The binder covers a patch of a GAF domain-containing protein formed by one face of a helix and a neighboring strand and loop. Nonpolar side chains line this surface, with charged ones around them, and the 63-residue minibinder lays its second and third helices across it.

Target sequence: MVHADAAAIDKSQSKQEIYDNIIDNLGSLITGQSNWISNLSNAASILFWTLRDLNKVNWAGFYMHNKSTAILELGPFHGLPACQTIKAELNKGICADTFCKAQAILVPNVDEYPGKHIACDSTTKSELVVPLFASTGVCVGVMDFDSLVIGGFDDVDKDNMVKIAALLTKHCDFNNLL

Starting binder sequence: MLSEDEAARLLQEAIDIILRSGSSTDKIDAFISARKVLGQFGGDASEELRELFERVVDSFIRN

Backbone model:
Amino acid sequence: MVHADAAAIDKSQSKQEIYDNIIDNLGSLITGQSNWISNLSNAASILFWTLRDLNKVNWAGFYMHNKSTAILELGPFHGLPACQTIKAELNKGICADTFCKAQAILVPNVDEYPGKHIACDSTTKSELVVPLFASTGVCVGVMDFDSLVIGGFDDVDKDNMVKIAALLTKHCDFNNLL
Amino acid sequence: MLSEDEAARLLQEAIDIILRSGSSTDKIDAFISARKVLGQFGGDASEELRELFERVVDSFIRN
Repeated sequence: MVHADAAAIDKSQSKQEIYDNIIDNLGSLITGQSNWISNLSNAASILFWTLRDLNKVNWAGFYMHNKSTAILELGPFHGLPACQTIKAELNKGICADTFCKAQAILVPNVDEYPGKHIACDSTTKSELVVPLFASTGVCVGVMDFDSLVIGGFDDVDKDNMVKIAALLTKHCDFNNLL
Repeated sequence: MLSEDEAARLLQEAIDIILRSGSSTDKIDAFISARKVLGQFGGDASEELRELFERVVDSFIRN
């Protein structure tokens, strides 16, 4: 499997141009592929390696909702080991709140997040979490991105991650989670 | 409760906003609204309505 060119950044590109390339490259890779474990694994890899220098990302991954236990379970990811489970309830961290609200949450400084920051990596300073949906419109989990710097993400990141989530919804078969 | 016809009109309006607006916020709001409309059918949406939502998604990804 060839990895390198999918993550390459041209430093002359704007952030939006970088995301346009991510969307094109990921879309090409997952078109005709319905296995969400594989597709989310490639998405996490592309996003981690592309955003590592741009946003100082130290973790990119997914938590998938287990409907029978009401738990967000660790899915495909790139980065250091992470928490394996998160309760799918409000006030149980940024990922849990994003899932419950079904709305993206951009956190410029995790130390200021109401309630408590649930950190599996104490070096994380900012976080962006975006809900992930099945083609039925049901929320099946979240996309979670951690950065080593305060203000690592902005609205351009958030808006493009919503597009990437839509791309994943289009191609992934999430029926085993419904 | 939304009928299929009302839902289809709302999804078409979302496509129009996504294609026409110069505002990233307007496009995202239109997409989210369209997704919520589809979600009200819970998987019981007709093939025609699901195909229209696929057009919403395609327009959103490309714009």

Every structure and binding effect described here is computed, not measured.

Trial 1 makes the edit I28V in the binder's second helix, where Ile28 rests against the target's Asp159. Predicted affinity is higher, and the edit is kept. Val28 touches both Asp159 and Val162 of the target, suggesting that a side chain one carbon smaller settles more easily against the target helix.

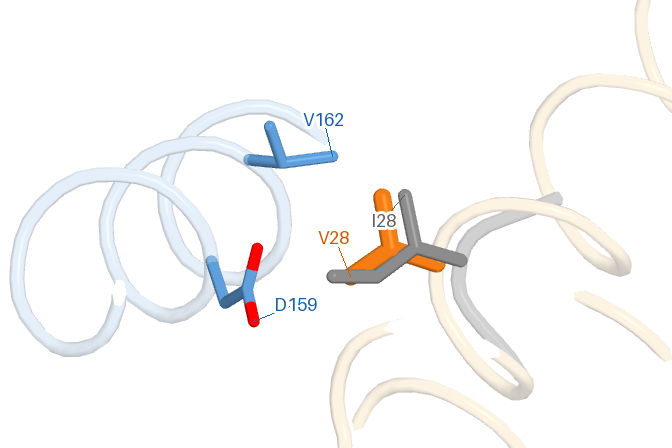
I28V beside target Asp159 and Val162, with the old side chain in gray, the new one in orange and target residues in blue. These views use one predicted model apiece and draw its polar contacts as dashes; the description keeps to bonds found in a majority of the models.

Trial 2 tries R50I in the third helix, where Arg50 has no lasting contact with the target. The variant is far inferior by the score and is dropped. Ile50 reaches the target's Thr136, and other packing appears, but binder Ser24 loses its hydrogen bond to target Asp159. The added packing may come at the expense of fit elsewhere.

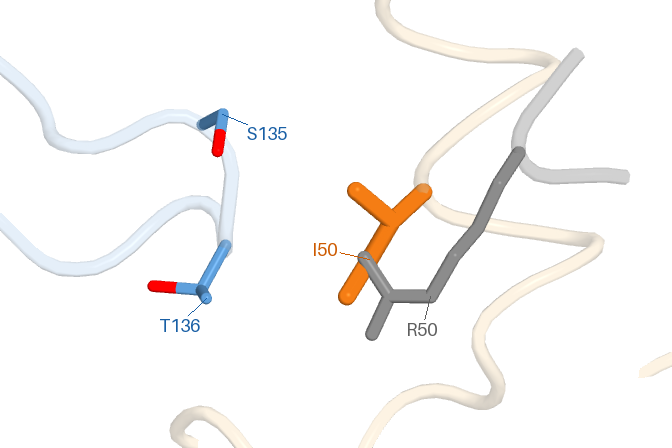
R50I near target Ser135 and Thr136.

Trial 3, R35K, replaces a second-helix arginine that lies against Phe133 on the target's strand. It is predicted to diminish binding sharply, so Arg35 stays. No reliable bound arrangement emerges to explain why, but keeping the positive charge is evidently not enough.

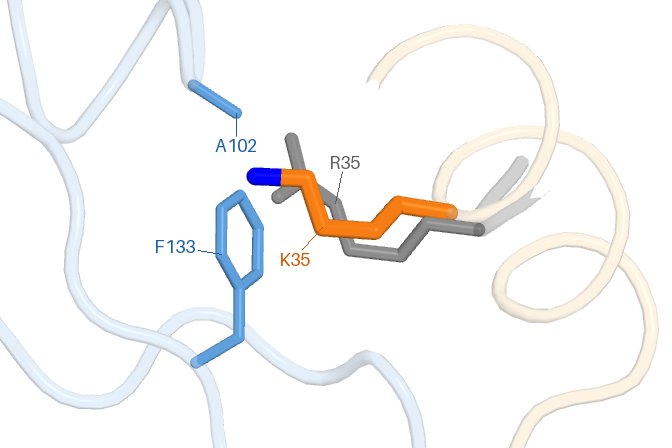
R35K with target Ala102 and Phe133.

Trial 4 applies F60D/I61Q to the third helix. Phe60 covers the target's Val162, Lys163 and Ala166, while Ile61 meets its Ala166 and Leu167. Predicted affinity is far lower, and both edits are discarded. The binder can no longer be placed with confidence. Burying polar groups against this largely nonpolar surface is probably costly, though the two edits cannot be judged separately.

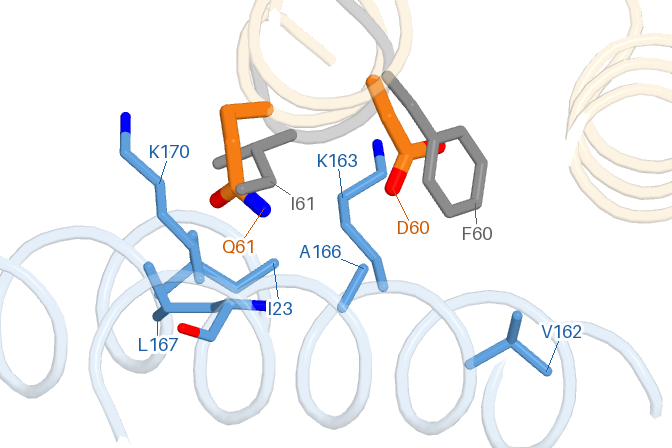
F60D/I61Q laid onto the earlier design's pose, near target Val162, Lys163, Ala166 and Leu167.

In trial 5, V28K alters the valine that sits against target Asp159 and Val162. By the score it is far inferior to the best design so far, which keeps its valine. The modelled pose is uncertain. Lysine could in principle pair with Asp159, but it may be too long for this space.

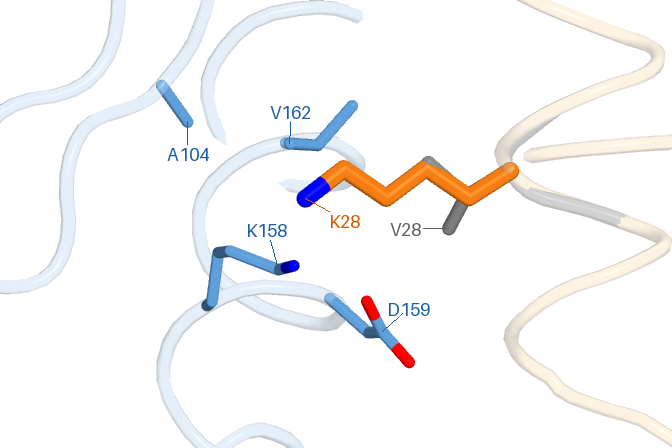
V28K among target Ala104, Lys158, Asp159 and Val162.

Trial 6 tests D58N in the third helix, where Asp58 forms a salt bridge with the target's Lys170. The edit is predicted to diminish binding and is set aside. Asn58 still hydrogen-bonds to Lys170. Because the two side chains are similar in shape, the loss of charge attraction is the likely cause.

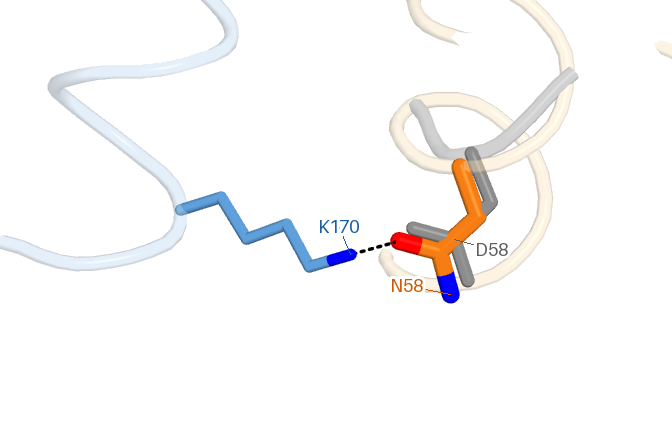
D58N facing target Lys170.

Trial 7 combines F60V/N63A. Phe60 lies over target Val162, Lys163 and Ala166, whereas Asn63, at the binder's end, only grazes Lys163. Predicted affinity is much lower, and neither edit is retained. There is no dependable pose to inspect. Losing the broad phenyl ring seems the likelier cause, although this pair does not isolate it.

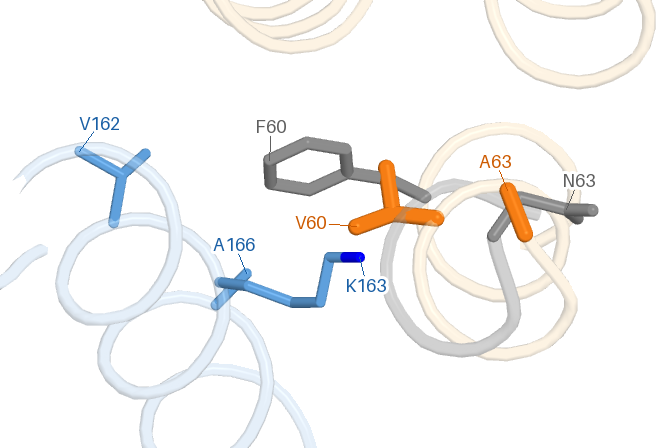
F60V/N63A laid onto the earlier design's pose, with target Val162, Lys163 and Ala166.

Trial 8 makes F60Y alone, adding a hydroxyl to the same ring on the target helix. The result is far inferior by the score, and Phe60 remains. No trustworthy complex is predicted. The hydroxyl may lack either room or a hydrogen-bond partner, so an aromatic ring alone appears insufficient.

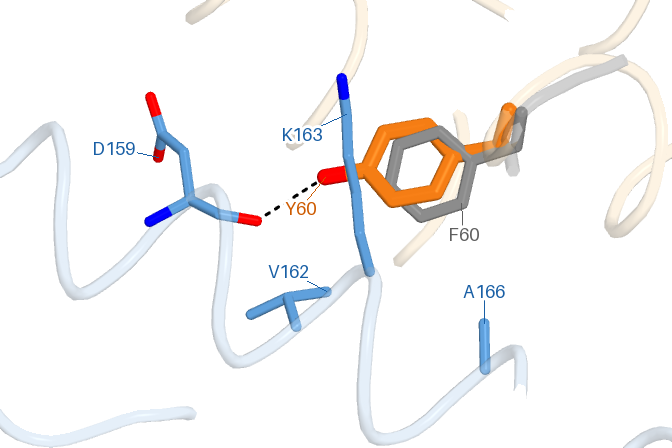
F60Y beside target Asp159, Val162, Lys163 and Ala166.

Trial 9, V28D, puts an acid in place of the valine touching target Asp159 and Val162. It is predicted to diminish binding greatly and is not adopted. The binder's placement is unresolved, but repulsion from Asp159 and the cost of burying a charge beside Val162 are plausible reasons.

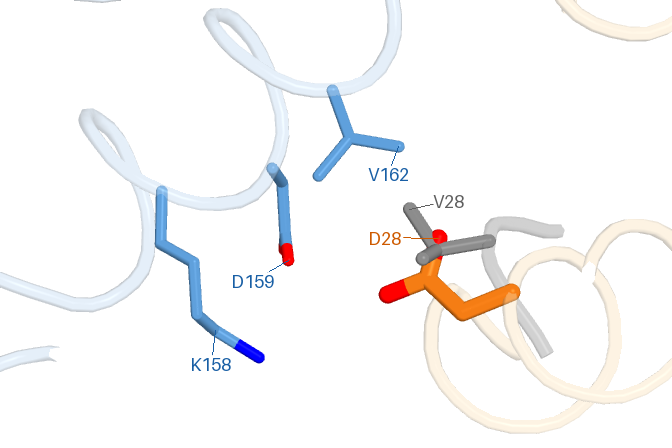
V28D near target Lys158, Asp159 and Val162.

Trial 10 shortens two second-helix residues with V28A/L38A. Val28 contacts target Asp159 and Val162, while Leu38 only brushes Ser135 in the target's loop. The pair is predicted to boost binding, and this variant becomes the best design so far. Ala28 keeps both partners, and Ala38 lightly touches target Thr136 and Gly137. Binder Thr25 gains hydrogen bonding to Asp159, and binder Phe31 reaches target Phe133. Less bulk may let the helix seat more closely, though neither edit can take the credit alone.

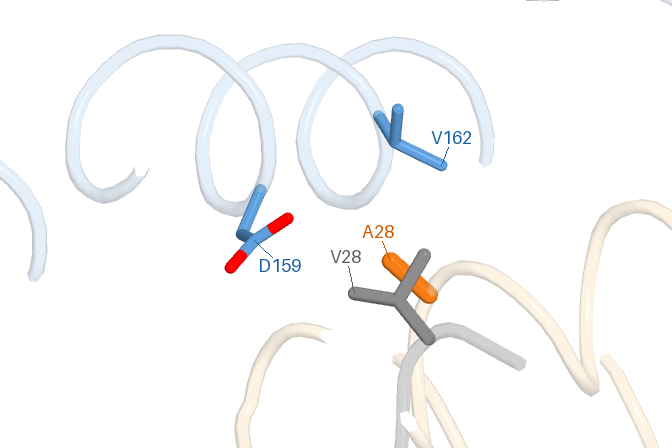
V28A against target Asp159 and Val162.

Trial 11 introduces A38Q/V57Y. Ala38 skims the target's loop, and Val57 in the third helix leans on target Ala166 and Lys170. Predicted affinity is about the same, so the edits are not carried forward. Gln38 hydrogen-bonds to the target backbone at Ser135 and Gly137, Tyr57 keeps valine's partners, and binder Glu54 gains a salt bridge to Lys170. However, binder Phe31 and Ile32 lose contact with target Phe133, and Phe31 also leaves Val162. The gains and losses may cancel.

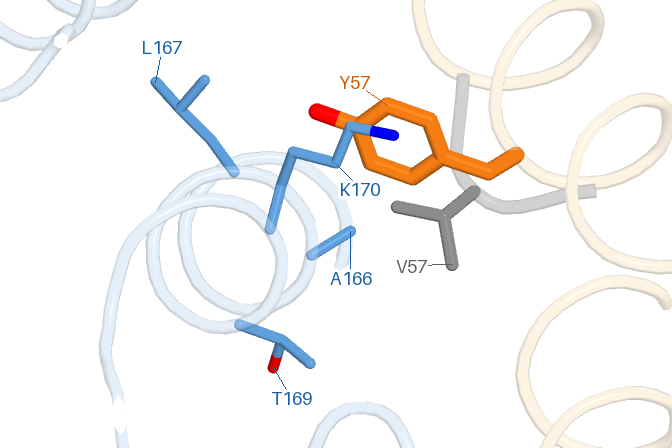
V57Y with target Ala166, Leu167, Thr169 and Lys170.

Trial 12 makes A28M, lengthening the side chain next to target Asp159 and Val162. This variant is far inferior by the score, and alanine stays. Met28 touches the same residues, but binder Ser24 and the backbone of Thr25 lose their hydrogen bonds to Asp159. Methionine probably props the start of the helix away from the target.

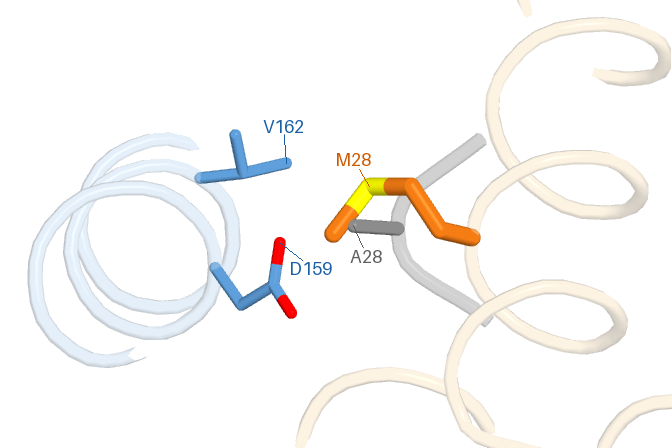
A28M beside target Asp159 and Val162.

In trial 13, F60Q exchanges the ring over target Val162, Lys163 and Ala166 for a flexible amide. Predicted affinity is far lower, and the edit is rejected. No convincing pose is found. As with the other replacements here, the likely lesson is that the site prefers a broad, wholly nonpolar side chain.

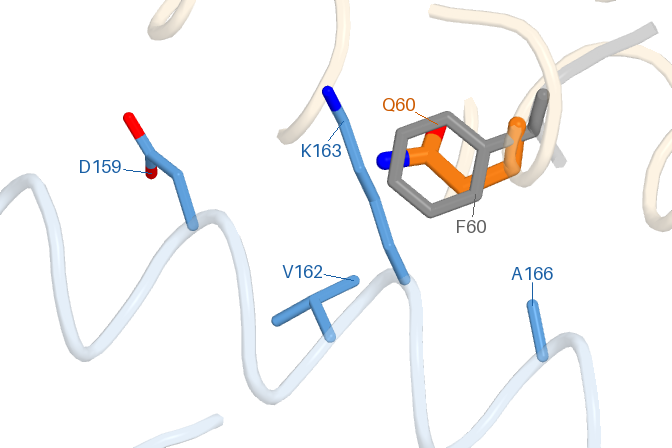
F60Q among target Asp159, Val162, Lys163 and Ala166.

Trial 14 tests R35A. In the best design so far, Arg35 lies against target Phe133 and Gly137 and hydrogen-bonds to the Gly137 backbone. The variant is superior by the score and is kept. Ala35 still touches Phe133, binder Gly39 gains a backbone-to-backbone hydrogen bond with target Thr136, and binder Phe53 meets that same threonine. A short side chain may let the helix approach the loop, which the long lysine of trial 3 would not offer.

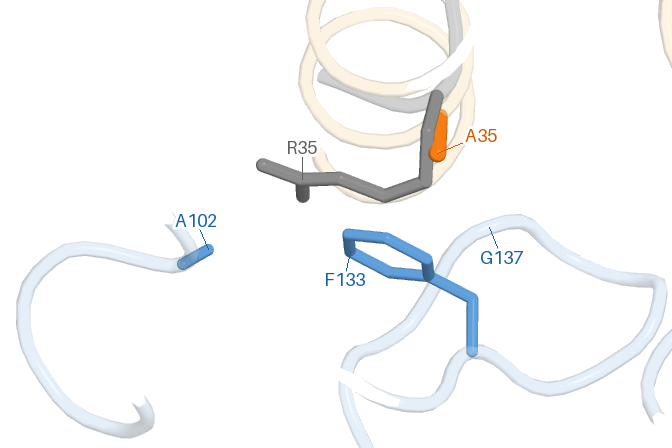
R35A near target Ala102, Phe133 and Gly137.

Trial 15 pairs A28S/A38L, changing the alanine on target Asp159 and Val162 and the one at the fringe of the target's loop. Predicted affinity is essentially unchanged, and both alanines stay. Ser28 keeps its packing and adds a hydrogen bond to Asp159. Leu38 settles on target Thr136 and Gly137, while binder Phe53 loses those same contacts, so one side chain may simply be standing in for another.

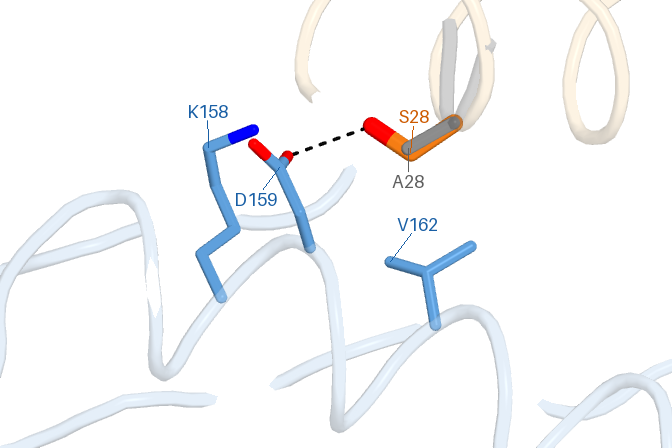
A28S with target Lys158, Asp159 and Val162.

The best design overall comes from trial 14. It carries I28A/R35A/L38A relative to the start, and its predicted affinity is far higher, with a confidently modelled interface.

Final binder sequence: MLSEDEAARLLQEAIDIILRSGSSTDKADAFISAAKVAGQFGGDASEELRELFERVVDSFIRN

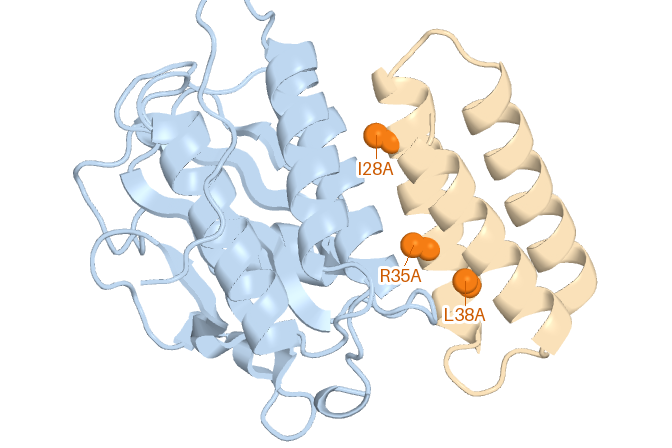
The final complex, with the target in pale blue, the binder in pale orange and the side chains of I28A/R35A/L38A as orange spheres.

Against this target, the predictions favor large nonpolar side chains on the helix face and small ones where the binder approaches closely. Binder Phe60 and Ile61 cover the target helix around Ala166, Phe31 and Ile32 span target Phe133 and Val162, and Asp58 supplies a negative charge for target Lys170. Position 28 does best with a small, uncharged residue, apparently leaving binder Ser24 and Thr25 free to hydrogen-bond with target Asp159. Alanine suits position 35, where it accompanies a backbone hydrogen bond from Gly39 to the target's loop. Position 38 seems more tolerant, though it changes only alongside other edits.

The predictions argue against long or charged residues at 28, lysine at 35, isoleucine at 50, neutralizing Asp58, and replacing Phe60, even with tyrosine. They also suggest that a new contact is worth little if it displaces an existing one.